Interviewer: The target is an HPt domain-containing protein from Sphingobacterium, and the binder is an antibody Fv, a VH paired with a VL.
Target sequence: MIYQIIKPEIIQSAMMNNVEMIKQFLELYLLHTPLDFEKLTQAVSKKNKVDIAHYAHHIKPTMEYIGASEMRINFQELETLAKSDVLVEELEDTFTTIGKQFDLLMTELQSYLESLP
Starting binder: VH: QVQLQESGPGLVKPSETLSVTCTVSGGSTSRGFYLLGWIRQPPGKGLEWIGSIFNNGSTNYNPSLKSRVTISVDTSKNQFSLKLSSVTAADTAVYYCARMGGIDFYGDDLPIGGYFAHWGQGTLVTVSS VL: DIQMTQSPSTLSASVGDSVTITCRASQSVSNFLAWYQQKPGKAPKLLIYKASTLQSGVPSRFSGSGSGTEFTLTISSLQPDDFATYYCQQSFSSSLTFGQGTKLEIK

Backbone model:
């Protein structure tokens, strides 16, 4: 399968090419990261810039573990904008982009997990 | 802080099994990933990775040694064991245990990057008649 | 197995010099490369991981660069404590491999 967001070779190397470790990592990611993203979504809805920056910062490093370089850049931009003087309305395009990427990411991680022996 | 100490027999006869134990103290993870590797170094030579063991008991072995090596854990004693069978003089080396670096990921330590951040002092094992 | 080749095998330098050690992989290892320092009679010490990230407590005169198949360790303004043997190590594959080592000697 060809993936647009994740890079299986990066996941494999990061987990020492150990299938049981890869499965455990993916299961933790699929269980916990959507909950963190929902908190970010709620922070945007409530226009709470402190929480936006916090949850963007928290989620951002997880993008490196799966090879999602573009998503990492977008989370960094969101965090930077949230820490600046701009109004929440000015970060909406970045957040909308991240939301579409995140939906595809969850689909890809589930598909990758199912492909493992 | 994580502390690692190897203990071994010092001298092993050819054709026998070399056995080294790594005792881990301090700094244990609450989620139980003990990402340990065994590395050896013949006197005056470079480093050779032997294998690694993960908390769930799974192992990765150096293909050149795989037929002779077993790595195991005794969780009741916080001990990791290396066994290398059918030894020759070429197996004479300082044997190190080392813990892989990693990150805390939702309460679990994961071996991101596969590098060895903490090392024991090493124990010399000589294979000689 | 991914072979890691270091150059040079031995390097002589003086305190205050800057030196560069090269590590080449037989195939791409992305950024999954670490550098270790080892002094006689002691265990290796991690200096750099992920090709360029400095381990906590390591002096900033150590730096790493590269990706894929070619990597360098640079030590600027050598100190007496820096004369040791240096090893690179890849973790891209399931079989971890070290370079053969570079001995840095005082001139």
């Amino acid at each position: 399968m060809i993936y647009q967001i994740i890079k299986p070779e990066i996941i494999q190397s990061a987990m020492m090419n150990n299938v049981e470790m890869i499965k455990q990592f993916l299961e933790l990611y699929l269980l916990h990261t959507p909950l963190d993203f929902e908190k970010l979504t709620q922070a945007v809805s409530k226009k709470n810039k402190v929480d936006i920056a916090h949850y963007a910062h928290h989620i951002k490093p997880t993008m490196e573990y799966i090879g999602a370089s573009e998503m990492r850049i977008n989370f960094q931009e969101l965090e930077t904008l949230a820490k600046s003087d701009v109004l929440v309305e000015e970060l909406e395009d970045t957040f909308t982009t991240i939301g579409k990427q995140f939906d595809l990411l969850m689909t890809e991680l589930q598909s990758y997990l199912e492909s493992l022996p | 802080q994580v502390q690692l100490q190897e203990s071994g027999p010092g001298l092993v006869k050819p054709s026998e099994t070399l056995s080294v134990t790594c005792t881990v103290s301090g700094g244990s993870t609450s989620r139980g990933f003990y990402l340990l590797g065994w590395i050896r170094q013949p006197p005056g030579k470079g480093l050779e990775w032997i294998g690694s063991i993960f908390n769930n008991g799974s192992t990765n072995y150096n293909p050149s040694l795989k037929s002779r090596v077993t790595i195991s854990v005794d969780t009741s004693k916080n001990q990791f064991s290396l066994k290398l069978s059918s030894v020759t003089a070429a197996d004479t080396a300082v044997y190190y245990c080392a813990r892989m670096g990693g990150i805390d990921f939702y309460g679990d330590d994961l071996p991101i990057g596969g590098y060895f951040a903490h090392w024991g002092q090493g124990t010399l094992v000589t294979v000689s008649s | 197995d991914i072979q890691m080749t270091q150059s040079p095998s031995t390097l002589s330098a003086s305190v205050g010099d800057s030196v560069t050690i090269t590590c080449r992989a037989s195939q791409s290892v992305s950024n999954f490369l670490a550098w270790y320092q080892q002094k006689p009679g002691k265990a290796p010490k991690l200096l750099i991981y992920k090709a360029s990230t400095l381990q906590s407590g390591v002096p900033s005169r150590f730096s790493g660069s590269g990706s894929g198949t070619e990597f360098t360790l640079t030590i600027s303004s050598l100190q007496p404590d820096d004369f040791a043997t240096y090893y690179c190590q890849q973790s891209f594959s399931s079989s971890l491999t070290f370079g053969q080592g570079t001995k840095l000697e005082i001139k």
Everything discussed here, structures and changes in binding alike, is computed; none of it has been measured. Counting residues sequentially along each chain, how do tyrosine in place of Asp108 and tyrosine in place of Leu110, both in VH, alter the interaction between binder and target?

Designer: The interaction is predicted to be greatly enhanced, so this design becomes the running best. Both residues sit in CDR-H3. Residue 108 lies against the target's Leu28 before and after. Leu110 touches only Phe25, whereas Tyr110 covers Met21, Phe25 and Leu28, and its side chain hydrogen-bonds to Gln24 and to the backbone of Phe25. The larger, partly polar ring probably helps, though the two substitutions are not separated.

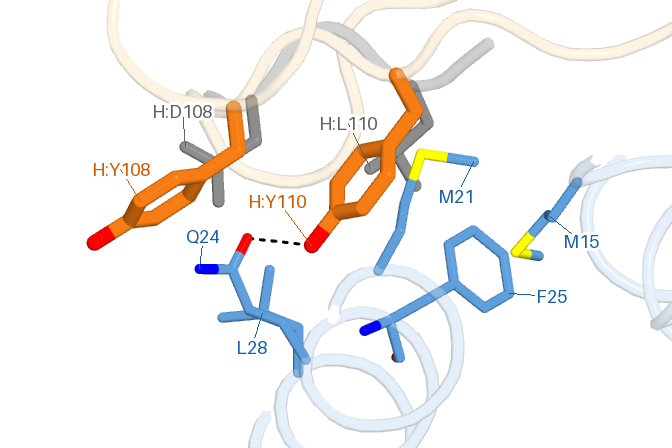
VH tyrosine in place of Leu110 and of Asp108, near target Met15, Met21, Gln24, Phe25 and Leu28; old side chains are gray, new ones orange and target residues blue. In every panel, a dashed line is a polar contact in that particular model; some don't hold up in repeat predictions, and the text doesn't count them.

Interviewer: Next, isoleucine in place of VH Phe33, with glycine in place of VL Ser93. Is that worth keeping for binding purposes?

Designer: No, binding is predicted to decline, and the running best stays. Phe33, in CDR-H1, lies over the target's Glu20, Met21 and Gln24; Ile33 holds none of them. In CDR-L3, Ser93 has no lasting contact and Gly93 only grazes Asn17. VH Met100 also loses Met16. The likeliest reason is that isoleucine is too small to replace the ring.

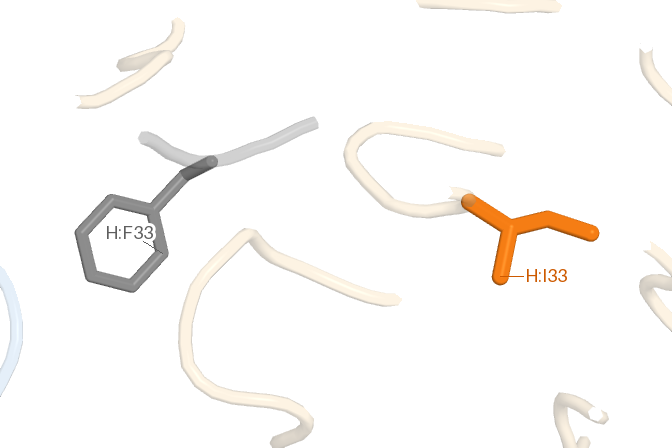
VH isoleucine in place of Phe33, with no target residue close enough to be drawn.

Interviewer: If the binder carried isoleucine in place of Phe33 and asparagine in place of Ser58, both in VH, would its binding get stronger?

Designer: No, it is expected to weaken markedly, so the running best is unchanged. Ile33 merely skims Gln24, where Phe33 covers Glu20, Met21 and Gln24. Residue 58, in CDR-H2, is marginal either way: Ser58 brushes Asn18, and Asn58 brushes Asn18 and Glu20. The lost aromatic surface is the more visible change, but the pairing leaves the blame unproven.

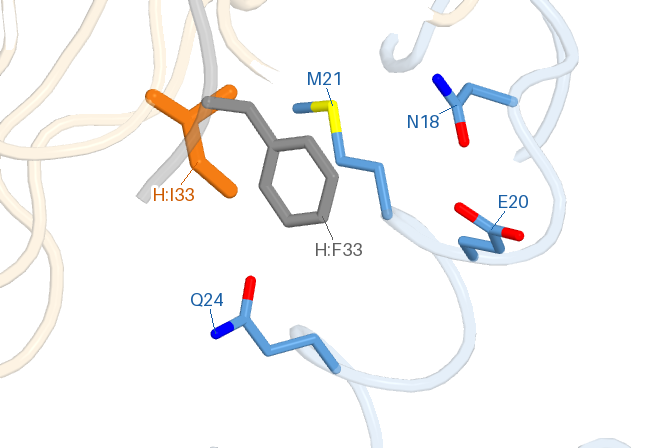
VH isoleucine in place of Phe33, near target Asn18, Glu20, Met21 and Gln24.

Interviewer: What is the expected affinity change with aspartate in place of Phe33 and tyrosine in place of Phe54, both in VH?

Designer: A large decrease, by prediction; the design is not carried forward. Asp33 has no lasting contact with the target. Tyr54, in CDR-H2, keeps Met16 and Met21 but gives up Asn18, and the hydrogen bond from VH Asn56 to Glu20 disappears. Aspartate is small and negatively charged, which plausibly suits neither Met21 nor the acidic Glu20.

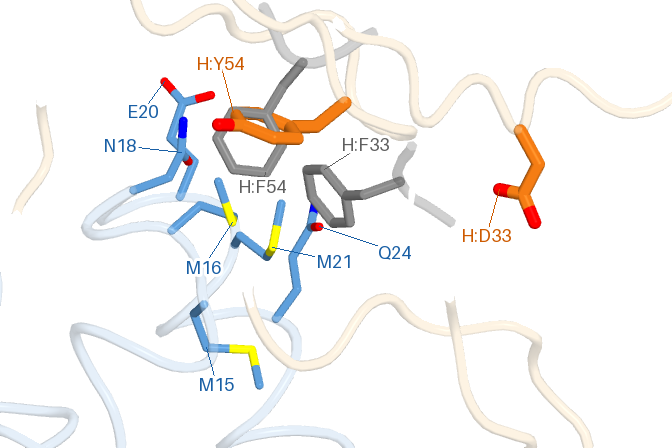
VH tyrosine in place of Phe54 and aspartate in place of Phe33, near target Met15, Met16, Asn18, Glu20, Met21 and Gln24.

Interviewer: Working through this panel, does asparagine in place of Met100 with phenylalanine in place of Tyr106, both in VH, make the binder stick better?

Designer: No, it is predicted to make binding much worse, and the running best holds. Both positions are in CDR-H3. Met100 rests against the target's Met16, and Asn100 does not. Tyr106 sits against His32 and hydrogen-bonds to Asp36; Phe106 still touches His32, Thr33 and Asp36, but without that bond. Losing a greasy contact and a polar one together may explain the drop, in unknown shares.

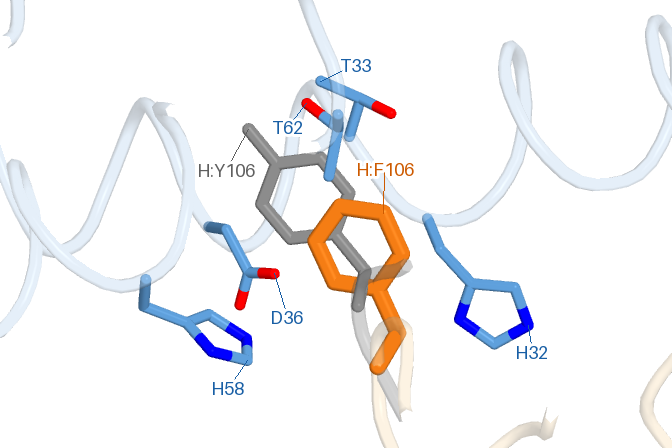
VH phenylalanine in place of Tyr106, near target His32, Thr33, Asp36, His58 and Thr62.

Interviewer: How do glutamate in place of Tyr108 and glycine in place of Pro111, both in VH, alter the interaction?

Designer: It is predicted to be strongly diminished, so the running best remains. Glu108 still lies against Leu28, as Tyr108 does. Pro111, also in CDR-H3, covers Met21, while Gly111 only grazes Ala14 and Met21. The hydrogen bond from Tyr110 to Gln24 goes too. A charged chain against leucine and a missing side chain at 111 are both plausible causes.

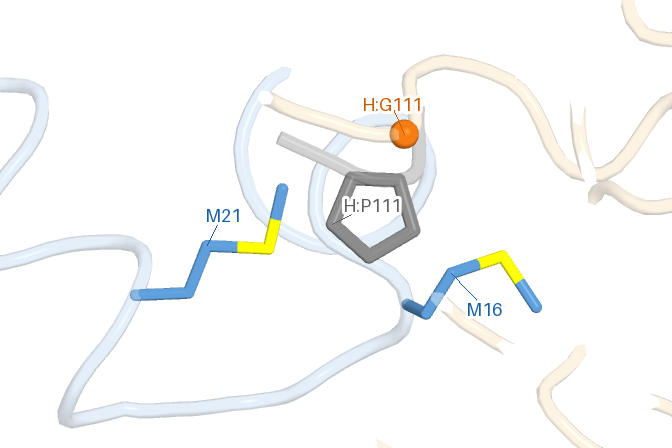
VH glycine in place of Pro111, near target Met16 and Met21.

Interviewer: If arginine in place of VH Tyr110 and leucine in place of VL Phe32 were adopted, would they be worth keeping?

Designer: No, binding is predicted to decline sharply, and neither is kept. Arg110 loses every contact Tyr110 had, with Met21, Gln24, Phe25 and Leu28. In CDR-L1, Phe32 covers Ile10, Ser13 and Ala14, but Leu32 reaches only Ser13. Arginine's charge is a likely poor match for this largely hydrophobic patch, though the VL change may contribute.

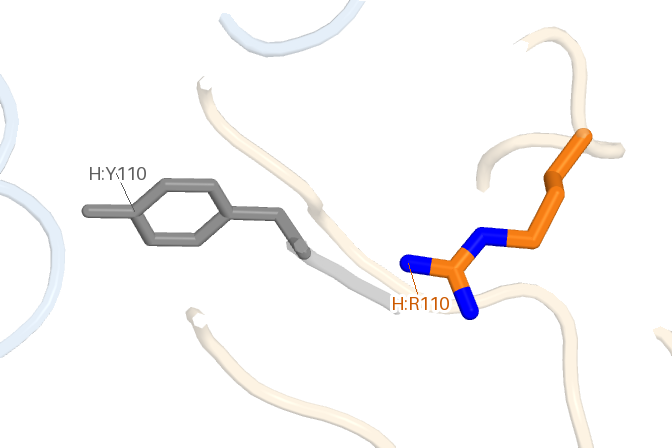
VH arginine in place of Tyr110, with no target residue close enough to be drawn.

Interviewer: Would binding get stronger with aspartate in place of VH Asn56 and serine in place of VL Asn31?

Designer: No, it is predicted to stay about the same, and the running best is retained. Asn56, in CDR-H2, hydrogen-bonds to Glu20; Asp56 bonds to Asn18 instead. In CDR-L1, Asn31 only skims Glu64, and Ser31 makes no lasting contact. Swapping one hydrogen bond for another may be why little changes, since two acids would tend to repel.

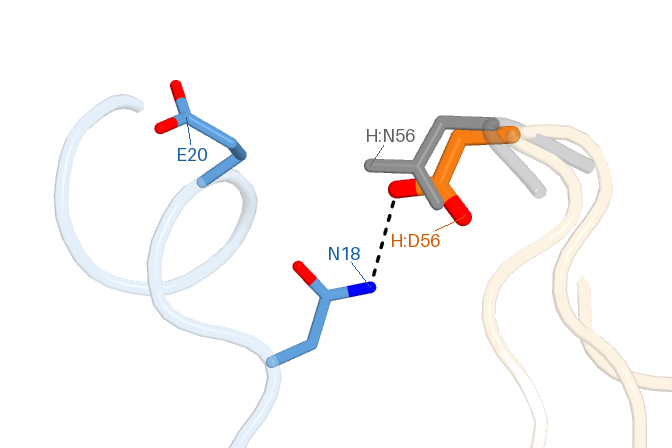
VH aspartate in place of Asn56, near target Asn18 and Glu20.

Interviewer: What affinity change is expected from valine in place of VH Phe33 and leucine in place of VL Phe92?

Designer: A large predicted decrease, leaving the running best as it was. Val33 keeps Met21 but loses Glu20 and Gln24. Residue 92, in CDR-L3, holds its backbone hydrogen bond to Ser13 in both forms, yet Leu92 loses the side-chain packing there. Both substitutions replace a ring with a smaller chain, so either could be responsible.

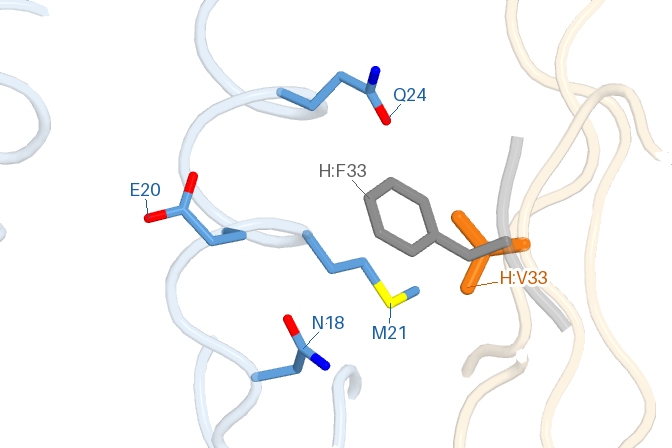
VH valine in place of Phe33, near target Asn18, Glu20, Met21 and Gln24.

Interviewer: Does serine in place of Thr29 with methionine in place of Tyr110, both in VH, make the binder stick better?

Designer: Yes, it is predicted to improve binding, and this design becomes the running best. Residue 29, in CDR-H1, has no lasting target contact in either form. Met110 covers Met21, Gln24 and Phe25, but gives up Leu28 and both of Tyr110's hydrogen bonds. Methionine suits a hydrophobic patch, yet the contacts alone do not explain the gain.

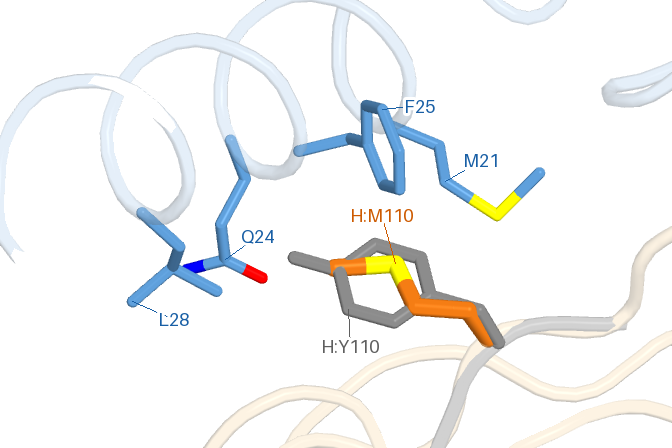
VH methionine in place of Tyr110, near target Met21, Gln24, Phe25 and Leu28.

Interviewer: From there, how do tyrosine in place of Gly32 and methionine in place of Phe105, both in VH, alter the interaction?

Designer: It is predicted to be diminished, so the running best stands. Gly32, in CDR-H1, only grazes Gln24, and Tyr32 gains nothing lasting. In CDR-H3, Met105 keeps all of Phe105's neighbors: Phe25, Leu28 and Tyr29. Phe54 loses Met16, but Ser58 and Asn60 gain hydrogen bonds. The contacts do not clearly account for the decline.

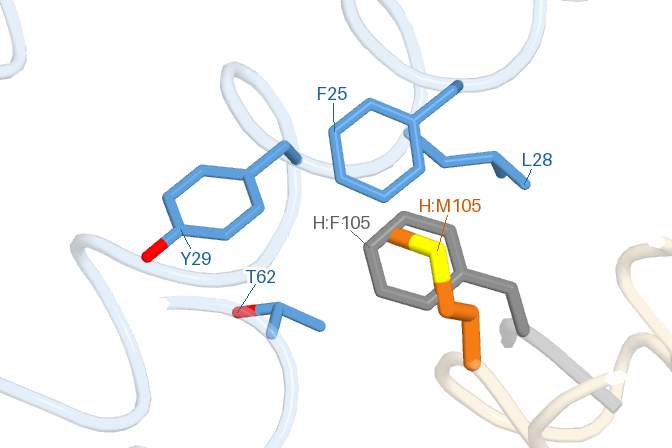
VH methionine in place of Phe105, near target Phe25, Leu28, Tyr29 and Thr62.

Interviewer: Would tyrosine in place of Phe54 and leucine in place of Met110, both in VH, be worth keeping?

Designer: No, binding is predicted to decline, and the running best is unchanged. Tyr54's side chain gains a hydrogen bond to the backbone of Met15 and keeps Asn18 and Met21, but loses Met16. Leu110 touches only Phe25, where Met110 also reaches Met21 and Gln24. The shorter leucine probably covers less of the helix, though Tyr54 may share the blame.

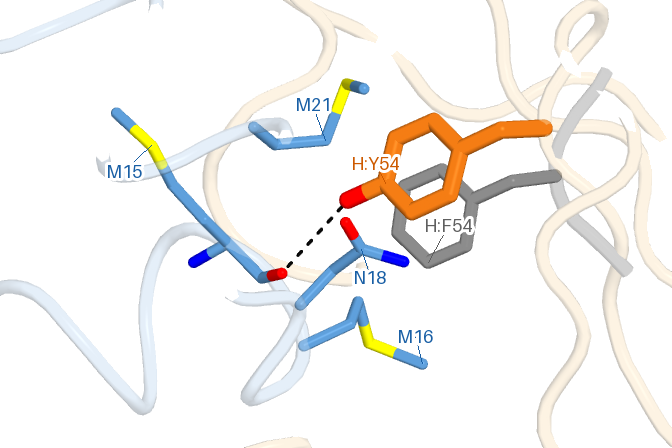
VH tyrosine in place of Phe54, near target Met15, Met16, Asn18 and Met21.

Interviewer: If the binder carried methionine in place of VH Phe105 and proline in place of VL Phe92, would it bind more strongly?

Designer: No, it is predicted to weaken greatly, and the running best stays in place. Met105 keeps Phe25 and Tyr29 but loses Leu28. Phe92 touches Glu9 and Ser13 and makes a backbone hydrogen bond to Ser13; Pro92 retains only the Ser13 packing. VH Phe33 also loses all its contacts, so the damage is widespread and cannot be assigned to one substitution.

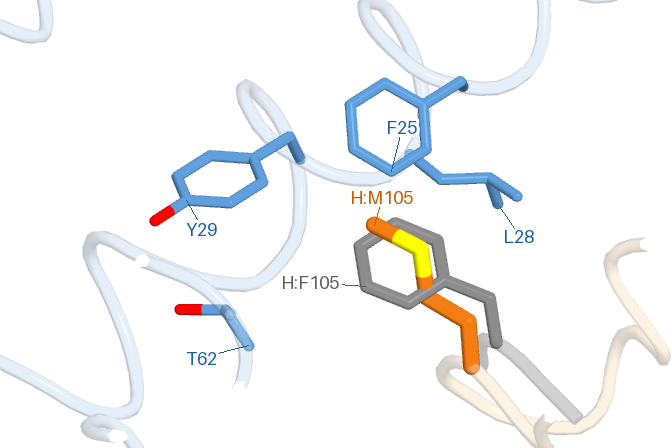
VH methionine in place of Phe105, near target Phe25, Leu28, Tyr29 and Thr62.

Interviewer: What is the expected affinity change for asparagine in place of VH Gly114 with tyrosine in place of VL Phe32?

Designer: A decrease, by prediction, so neither is carried forward. Asn114, in CDR-H3, settles against Met16, which Gly114 only skims. Tyr32 keeps Ala14 but loses Ile10 and Ser13, and VL Phe92 loses Glu9. The added hydroxyl may fit poorly beside Ile10, and the extra contact at 114 evidently does not compensate.

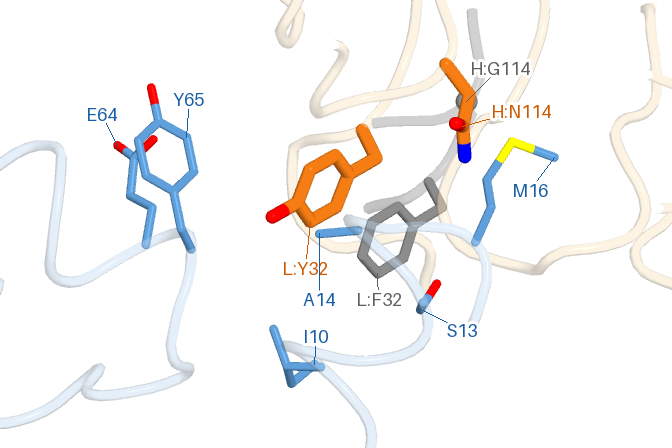
VL tyrosine in place of Phe32 and VH asparagine in place of Gly114, near target Ile10, Ser13, Ala14, Met16, Glu64 and Tyr65.

Interviewer: Does threonine in place of VH Ile112 with aspartate in place of VL Phe32 improve the binder's hold?

Designer: No, the prediction is worse binding, and the running best remains. Ile112, in CDR-H3, covers Met15 and Tyr65, while Thr112 only brushes Ala14. Asp32 trades Phe32's contacts with Ile10, Ser13 and Ala14 for a hydrogen bond to Ser13. Phe33 also loses its contacts. New hydrogen bonds from Ser58 and Asn60 apparently do not offset the lost hydrophobic cover.

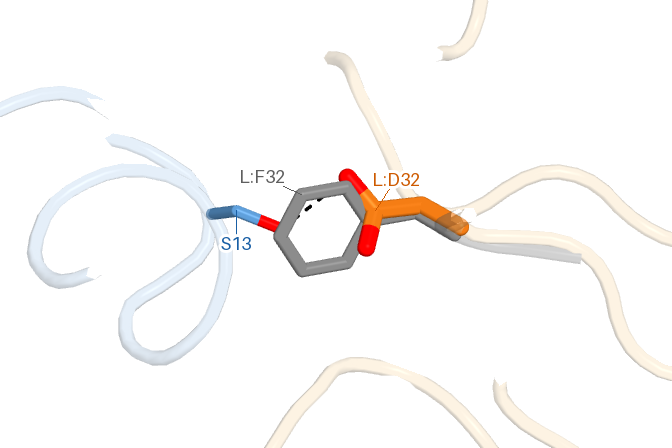
VL aspartate in place of Phe32, near target Ser13.

Interviewer: How do tyrosine in place of Phe54 and alanine in place of Met110, both in VH, alter the interaction?

Designer: It is predicted to be greatly diminished, and the running best is kept. Tyr54 retains Asn18 and Met21 but loses Met16. Ala110 has no lasting contact, abandoning Met21, Gln24 and Phe25. Alanine is probably too short to reach them, though its partner substitution clouds the verdict.

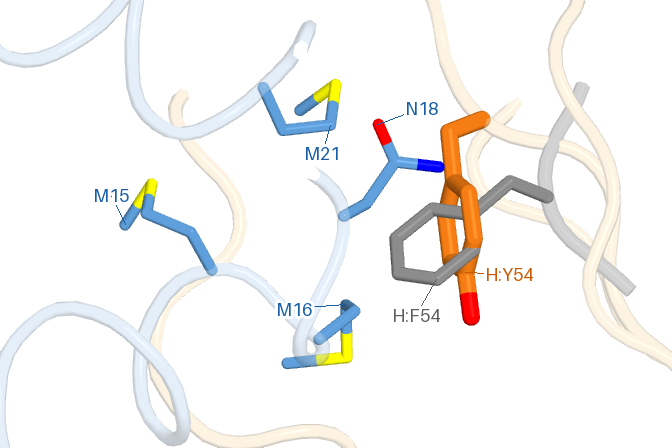
VH tyrosine in place of Phe54, near target Met15, Met16, Asn18 and Met21.

Interviewer: Would lysine in place of VH Tyr106 and histidine in place of VL Phe92 be worth keeping?

Designer: No, binding is predicted to decline, so the running best stays. Lys106 still lies against His32 and forms a salt bridge with Asp36, but the hydrogen bond to Thr33 is lost. His92 keeps the backbone hydrogen bond to Ser13 and adds one to Glu9, losing Phe92's packing. Well-matched charges evidently do not make up for the lost aromatic contacts, whichever matters more.

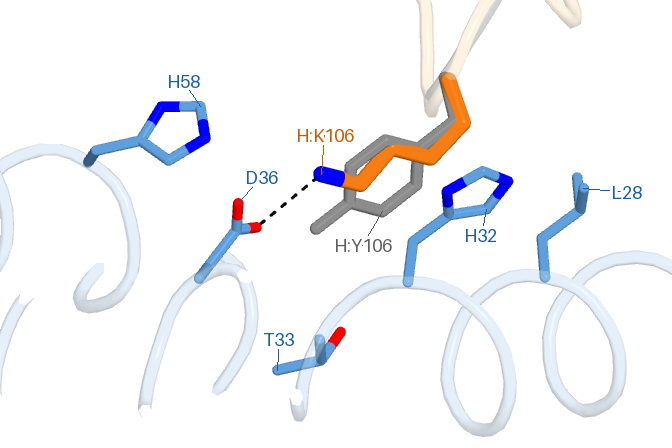
VH lysine in place of Tyr106, near target Leu28, His32, Thr33, Asp36 and His58.

Interviewer: Which design finishes as the overall best?

Designer: The one with methionine at VH 110. Relative to the start it carries serine in place of Thr29, tyrosine in place of Asp108 and methionine in place of Leu110, all in VH, and its predicted binding is far better.
Final binder: VH: QVQLQESGPGLVKPSETLSVTCTVSGGSSSRGFYLLGWIRQPPGKGLEWIGSIFNNGSTNYNPSLKSRVTISVDTSKNQFSLKLSSVTAADTAVYYCARMGGIDFYGYDMPIGGYFAHWGQGTLVTVSS VL: DIQMTQSPSTLSASVGDSVTITCRASQSVSNFLAWYQQKPGKAPKLLIYKASTLQSGVPSRFSGSGSGTEFTLTISSLQPDDFATYYCQQSFSSSLTFGQGTKLEIK

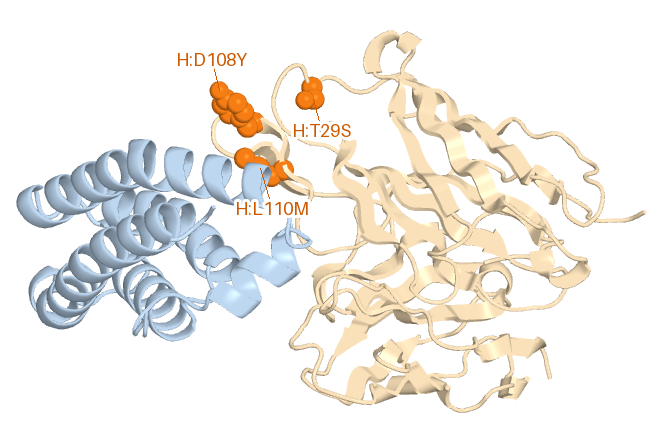
The whole final complex, with the target pale blue, the binder pale orange and the side chains that differ from the start shown as orange spheres.

Interviewer: What does this target want from a binder?

Designer: The predictions favor a broad, mostly hydrophobic surface with a few well-placed polar groups. In VH, they favor phenylalanine at 33 over Glu20, Met21 and Gln24; isoleucine, valine and aspartate all appear in weaker designs. Position 110 favors a side chain that spans Met21 to Phe25: tyrosine and then methionine appear in the improved designs, while arginine, alanine and leucine fare worse.

Phenylalanine is favored at 54 and 105, and tyrosine at 106, where it combines a ring with hydrogen bonding near Thr33 and Asp36. Met100, Pro111 and Ile112 also look worth keeping, on thinner evidence. In VL, phenylalanine is favored at 32, against Ile10, Ser13 and Ala14, and at 92, beside Glu9 and Ser13. VH 56 seems more tolerant, accepting asparagine or aspartate.

What to avoid is trimming or charging the side chains that cover the hydrophobic patches, or counting on a new hydrogen bond to repay lost packing. Nearly all these substitutions were tested in pairs, so the advice for any single position remains tentative.